The target is a YCII-related domain-containing protein from Pseudomonadota.

Target sequence: MHSSNWREVMRYFSTFVPDQKTNPLHKPTGAEQEAMGKFVAESIARGEFISGGGFLPLNHGCIVRRTNGKAQVIDGPYVESKELVGGFAMLEYPTREAAIEGAKRFLEVAGDGECVTYAIMSEEECNDAQAAAA

Starting minibinder sequence: SRRRRRRRRAALSALTGGSPFLEQPLDNPEGVRELIEIFERAAEEGRFTPRAERFYRALEEFLEELES

Computed backbone of the complex, before any changes:
């Protein structure tokens, strides 16, 4: 048996930050909504897209910071951040290389910006990490 | 009926964790047919996972409600 510890897919969490100068956040046009919808449908059809969405401005959210054991809530209106996360997705790909190609395809639709894509530990990897720490 | 249509649309939303990206295409039968064609092409390419199949079936059921 040549089978090993491989998995058919790995799960990823990705964020998109549009380039502030060349692709600032804006209310999407009907054409932009249609293009993104088709892209997402294609991603679902390929088994790659699990879920995703956009973010409202941070003044609809919150920042909670814990410093020296004490929690502080930082409510809006917020000081404007230089980095604005525009959207997120939960994804599945068989390899890191496939995830890179997926991000490239996404950027062709979404425009200039940056995707930061995190590989999510499997349940087995989480269990192994706990065992090693013991 | 309107209740059945709402139920079918909610099923599609649930399959993507409530993702908003497909709302516009789902507003009319033509948009839904375009999505179905995307899935049919994927099936021809041999990349049809169980998740893709469940979504495809939900699209077909939704289209039937829109056209009834």
């Amino acid at each position: 048996m040549h089978s090993s510890n491989w998995r058919e897919v790995m799960r990823y969490f990705s964020t998109f930050v549009p380039d502030q100068k060349t692709n600032p956040l804006h209310k999407p046009t009907g054409a932009e909504q249609e293009a993104m919808g088709k892209f997402v449908a294609e991603s679902i059809a390929r088994g790659e897209f699990i879920s995703g969405g956009g973010f409202l401005p941070l003044n609809h959210g919150c920042i909670v910071r814990r410093t020296n054991g004490k929690a502080q809530v930082i409510d809006g209106p917020y000081v404007e951040s230089k980095e604005l996360v525009g959207g997120f997705a939960m994804l599945e790909y068989p390899t890191r290389e496939a995830a890179i190609e997926g991000a490239k395809r996404f950027l062709e639709v979404a425009g200039d910006g940056e995707c930061v894509t995190y590989a999510i530990m499997s349940e087995e990897e989480c269990n192994d990490a706990q065992a090693a720490a013991a | 009926s309107r209740r059945r249509r709402r139920r079918r649309r909610a099923a599609l939303s649930a399959l993507t964790g409530g993702s908003p990206f497909l709302e516009q295409p789902l507003d009319n039968p033509e948009g839904v047919r375009e999505l179905i064609e995307i899935f049919e092409r994927a099936a021809e390419e041999g990349r049809f996972t169980p998740r893709a199949e469940r979504f495809y079936r939900a699209l077909e059921e939704f289209l039937e409600e829109l056209e009834s």

All structures and binding effects described here are computed predictions, and none is a measurement.

Round 1. Binder S19, in a loop, rests against target F49 and hydrogen-bonds to the backbone of target G52. What does S19->A do?

Prediction: The mutant ranks lower, so the starting sequence remains the working design. A19 only grazes target G52 and G53, and binder P20 and L22 lose packing too. The serine hydroxyl probably helps anchor this stretch.

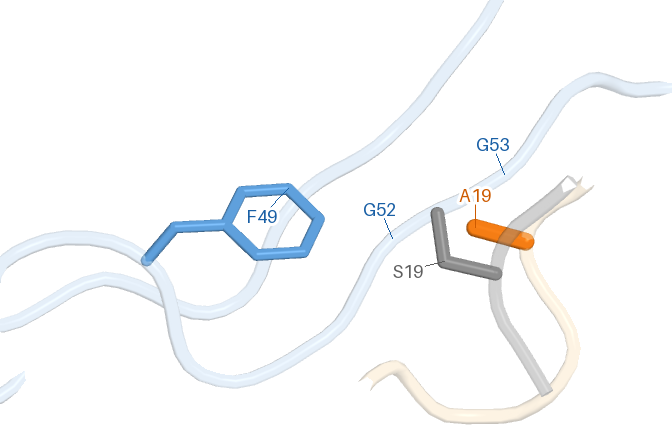
S19->A beside target F49, G52 and G53, with the old side chain gray, the new one orange and target residues blue. Dashes in these pictures mark polar contacts in a single prediction; a bond that most other predictions lack is treated as absent in the text.

Round 2. Binder Q24, in helix 2, brushes target G30, Q33 and E34. How does Q24->D fare?

Prediction: Predicted affinity rises, and D24 enters the working design. It only skims target Q33, while binder A42 loses its packing on target A45. These contacts do not explain the gain.

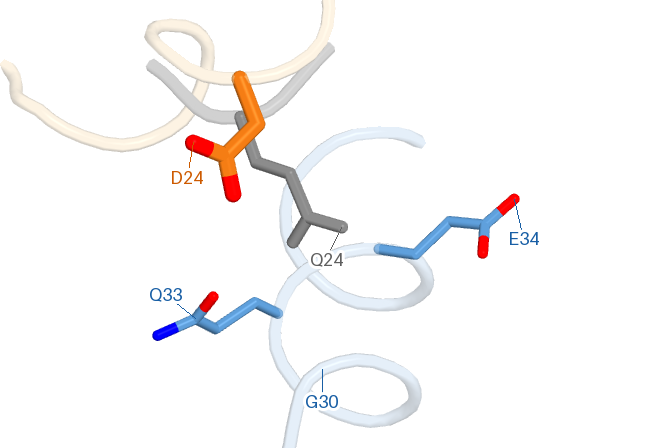
Q24->D with target G30, Q33 and E34.

Round 3. Binder A52, in helix 4, sits against target A45. What follows from A52->V?

Prediction: The predicted effect is strongly negative, and A52 stays. No reliable binding pose emerges. The space against the target helix may be too tight for a branched side chain.

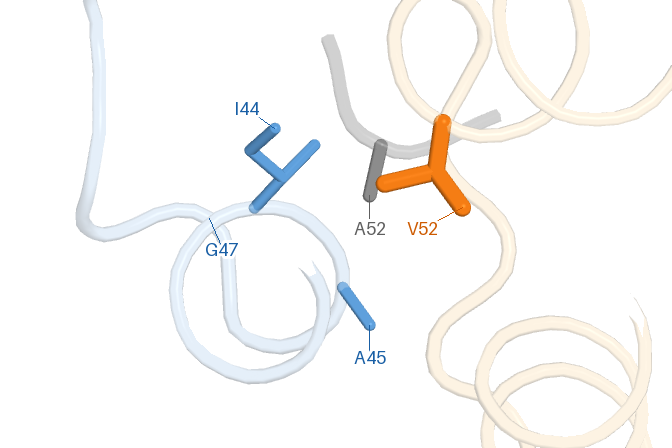
A52->V with target I44, A45 and G47.

Round 4. Binder R51, in helix 4, forms a salt bridge with target E92 but also lies near the like-charged target R11. What is the effect of R51->L?

Prediction: Predicted affinity falls sharply, so R51 is kept. The model cannot place the mutant with confidence. Leucine cannot pair with E92, and that pairing probably outweighs any repulsion from R11.

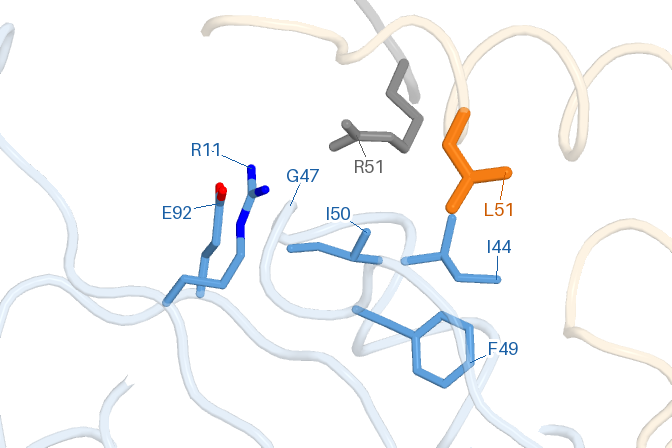
R51->L with target R11, E92 and nearby residues.

Round 5. Binder L22, in helix 2, lies against G37 and A41 of the target helix. How does L22->F compare?

Prediction: It ranks far lower and is dropped. F22 reaches target V40 and I44 as well, and binder E34 gains a salt bridge with target K38, but binder S19 comes off target F49. The bulky ring may displace the neighboring loop, so broader contact need not mean better fit.

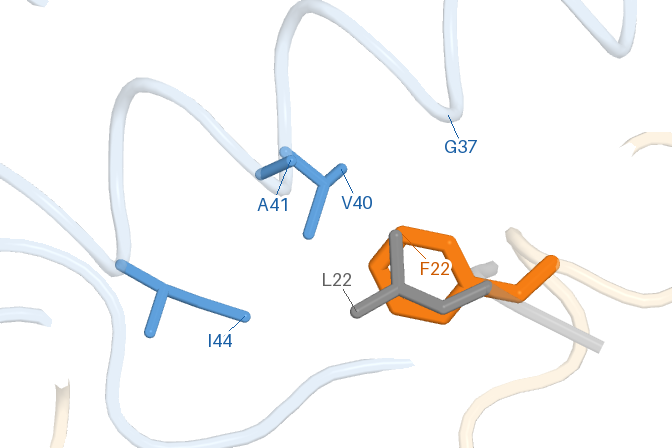
L22->F with target G37, V40, A41 and I44.

Round 6. In helix 4, binder R51 pairs with target E92 and binder F55 covers target I44. What happens with R51->F/F55->D?

Prediction: Predicted affinity is far lower, with no trustworthy pose, and both mutations are discarded. The salt bridge is again impossible, and a carboxylate is a poor partner for isoleucine. Since replacing R51 alone was already very costly, the contribution of F55 is unresolved.

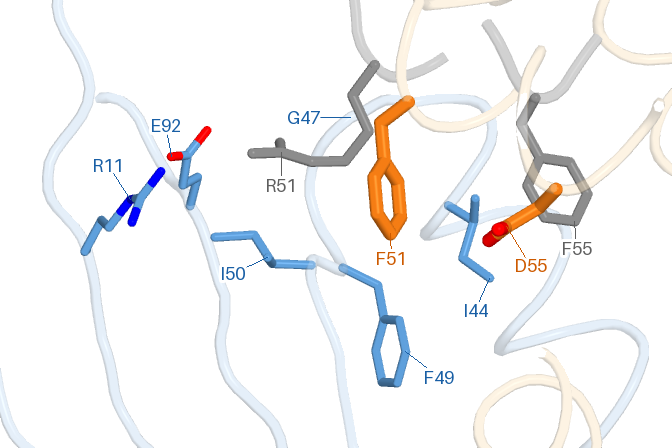
R51->F/F55->D with target R11, I44, E92 and nearby residues.

Round 7. In helix 3, binder E34 has no stable target contact, and binder A42 just brushes target A45. What does E34->D/A42->V do?

Prediction: The predicted effect is positive, and both join the working design. D34 has no lasting contact either, but V42 packs against target A45 and R46. Binder T16 also gains packing on target I44, and binder E45 a salt bridge with target R46. Valine plausibly fills a gap, though neither mutation is tested alone.

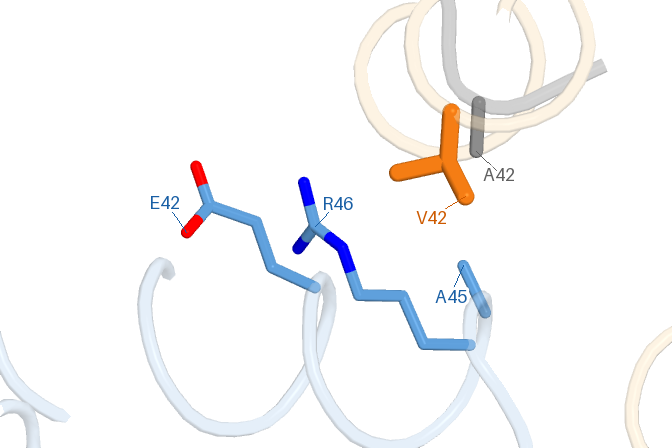
A42->V with target E42, A45 and R46.

Round 8. In helix 2, binder P20 lightly touches target G52 and G53, and binder L22 rests on target G37. Where does P20->T/L22->S rank?

Prediction: It ranks far lower, leaving the working design unchanged. T20 only grazes target G52, and S22 only target Q33. Losing leucine's nonpolar cover or proline's rigidity could be responsible. Together with round 5, this suggests that position 22 suits a medium-sized hydrophobic residue.

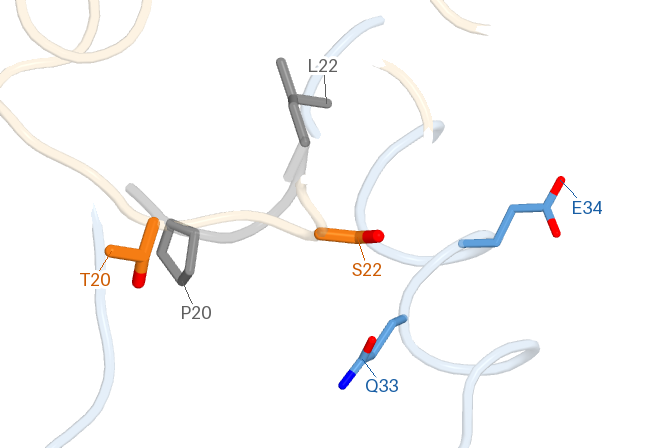
P20->T/L22->S near target Q33 and E34, with the old binder laid onto the new pose.

Round 9. Binder P25, in helix 2, makes no consistent contact with the target. What comes of P25->L?

Prediction: Predicted affinity is higher, and L25 is carried forward. It packs against target G37 and K38, while binder L22 gains target V40 and A41. Leucine probably covers the surface that glycine leaves open, and removing proline may steady the helix. The gain comes even though binder D34 now lies near the like-charged target E34.

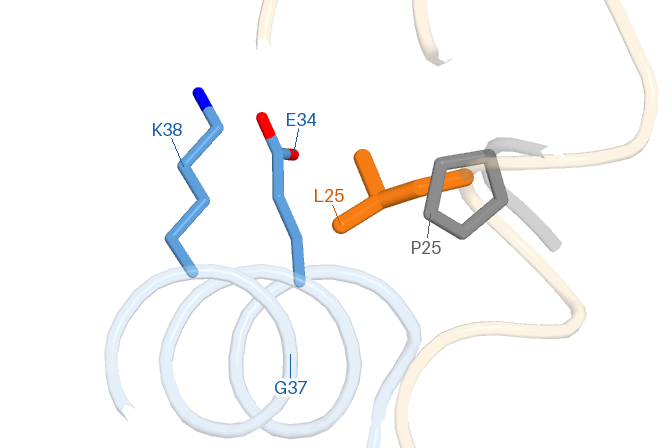
P25->L with target E34, G37 and K38.

Round 10. In helix 3, binder I38 lies against target K38, A41 and E42, and binder F39 against target A41, I44 and A45. How does I38->Q/F39->V fare?

Prediction: Predicted affinity falls steeply, and neither mutation is kept. No dependable pose is found. A polar residue at 38 and a smaller one at 39 likely weaken the nonpolar patch around target A41, though their effects cannot be separated.

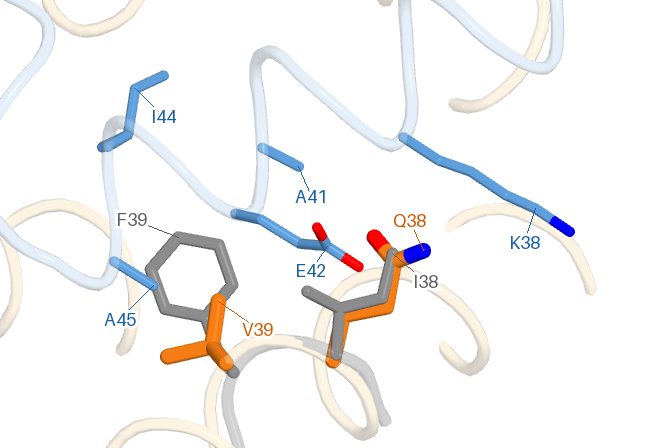
I38->Q/F39->V with target K38, A41, E42, I44 and A45.

Round 11. Binder F39 covers target A41, I44 and A45, and binder E45, also in helix 3, pairs with target R46. What is the result of F39->Y/E45->K?

Prediction: The predicted effect is strongly negative, so the pair is set aside. Y39 retains only target A45, and K45 finds no steady partner. Binder T16 and L22 lose packing as well. Both a hydroxyl in a nonpolar patch and a positive charge near R46 could contribute.

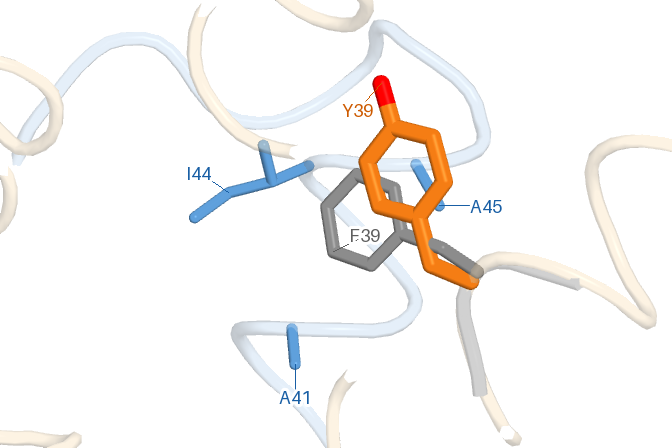
F39->Y with target A41, I44 and A45.

Round 12. In helix 2, binder F21 nestles among target M36, V40, F49, G52 and G53, while binder L25 meets target G37 and K38. What does F21->H/L25->I do?

Prediction: The mutant ranks lower and is not adopted. H21 keeps only target M36, and I25 only target G37. Binder T16 leaves target I44 and F49, although binder R41 gains a salt bridge with target E42. Polar histidine probably suits this hydrophobic site poorly, but isoleucine may share the cost.

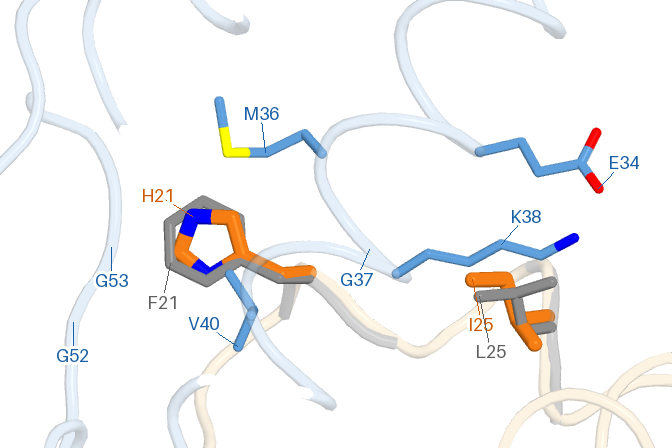
F21->H/L25->I with target M36, G37, K38, V40, G52 and G53.

Round 13. Binder D24 makes only glancing contact with target Q33. How does the charge reversal D24->K compare?

Prediction: Predicted affinity is about the same, and D24 stays. K24 packs against target Q33 without evident benefit. Opposite charges perform alike, so negative charge is unlikely to explain the gain in round 2.

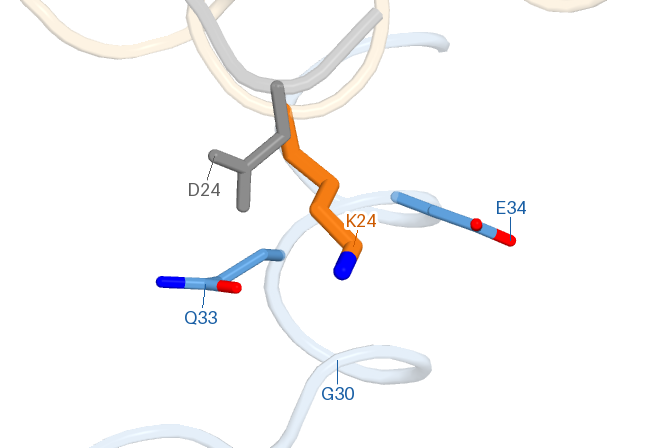
D24->K with target G30, Q33 and E34.

Round 14. Binder F39 rests on target A41, I44 and A45. What does F39->Y do by itself?

Prediction: Predicted affinity is much lower, so F39 remains. Y39 touches the same residues, but binder T16 loses target F49 and binder R51 loses its salt bridge with target E92. Accommodating the hydroxyl may shift the binder. Tyrosine alone is enough for a large loss, so round 11 cannot establish the cost of E45->K.

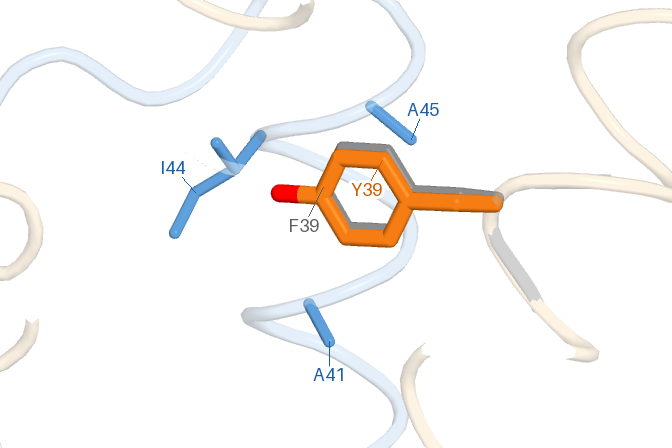
F39->Y alone, with target A41, I44 and A45.

Round 15. Binder I38 contacts target K38, A41 and E42, beside binder F39 on target A41, I44 and A45. What follows from I38->A/F39->M?

Prediction: The pair ranks far lower and is dropped. A38 reaches only target K38, while M39 keeps phenylalanine's partners. Binder D24, L25 and L35 gain contacts, but binder T16, S19 and L22 lose some. The binder seems to settle differently, perhaps because alanine leaves a gap or methionine lacks the ring's shape.

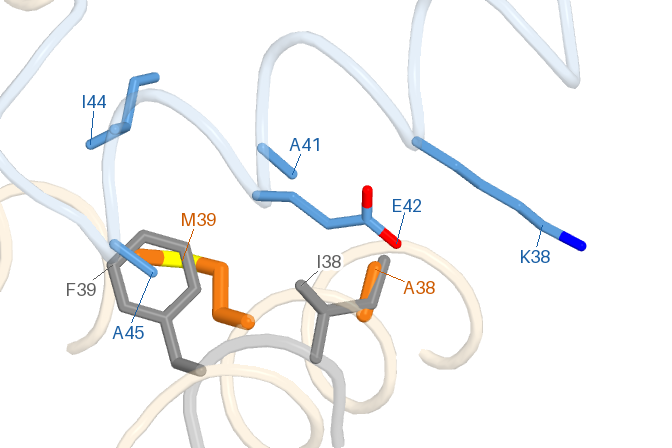
I38->A/F39->M with target K38, A41, E42, I44 and A45.

Round 16. Binder D34 now packs against target K38 and forms a salt bridge with it, while lying near the like-charged target E34. What is the effect of D34->Q?

Prediction: The predicted effect is neutral, and D34 is retained. Q34 hydrogen-bonds to target K38. Giving up the salt bridge may be offset by this bond and by relief from repulsion.

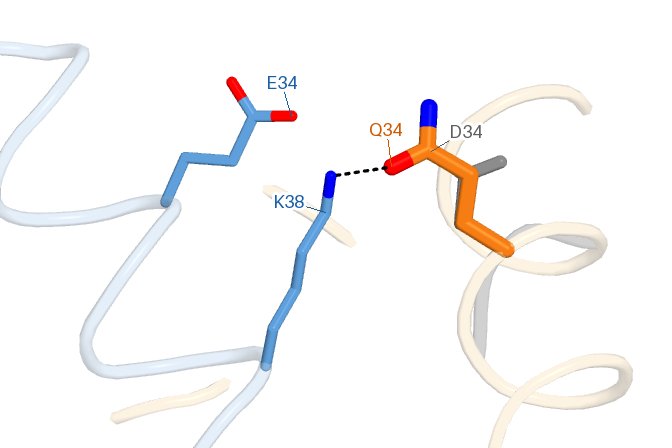
D34->Q with target E34 and K38.

The best design overall is the working design from round 9, carrying Q24->D/P25->L/E34->D/A42->V. It ranks far higher than the start, and its interface is predicted with confidence.

Final sequence: SRRRRRRRRAALSALTGGSPFLEDLLDNPEGVRDLIEIFERVAEEGRFTPRAERFYRALEEFLEELES

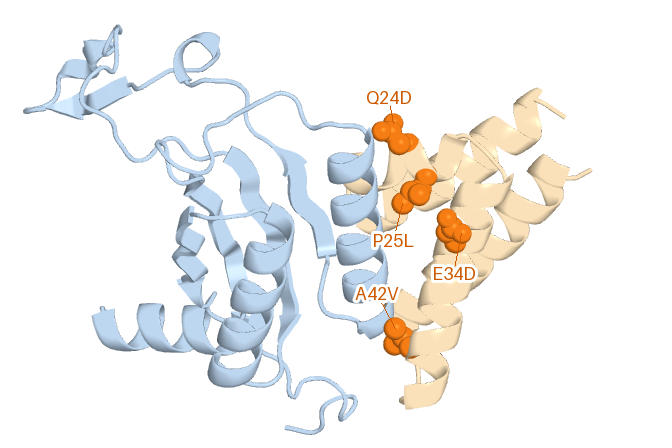
The final complex, with the target pale blue, the binder pale orange and side chains that differ from the start shown as orange spheres.

The predictions favor closely fitted nonpolar side chains along the target helix from G37 to A45. On the binder, that means leucine at 22 and 25, isoleucine at 38, phenylalanine at 39, valine at 42 and a small alanine at 52. Binder F21 fills the adjoining site by target M36, V40 and F49, while binder T16 and F55 cover target I44. The evidence for 21, 38, 42 and 55 comes only from paired mutations, and 16 is untested.

The favored polar anchors are binder S19, bonded to the backbone of target G52, and binder R51, paired with target E92. The pairing of binder E45 with target R46 is plausible but less established. Binder positions 24 and 34 tolerate the polar alternatives tried in rounds 13 and 16. The predictions argue against added bulk at 22 or 52, a hydroxyl on the ring at 39, smaller or more polar residues in the hydrophobic patch, and removal of either polar anchor.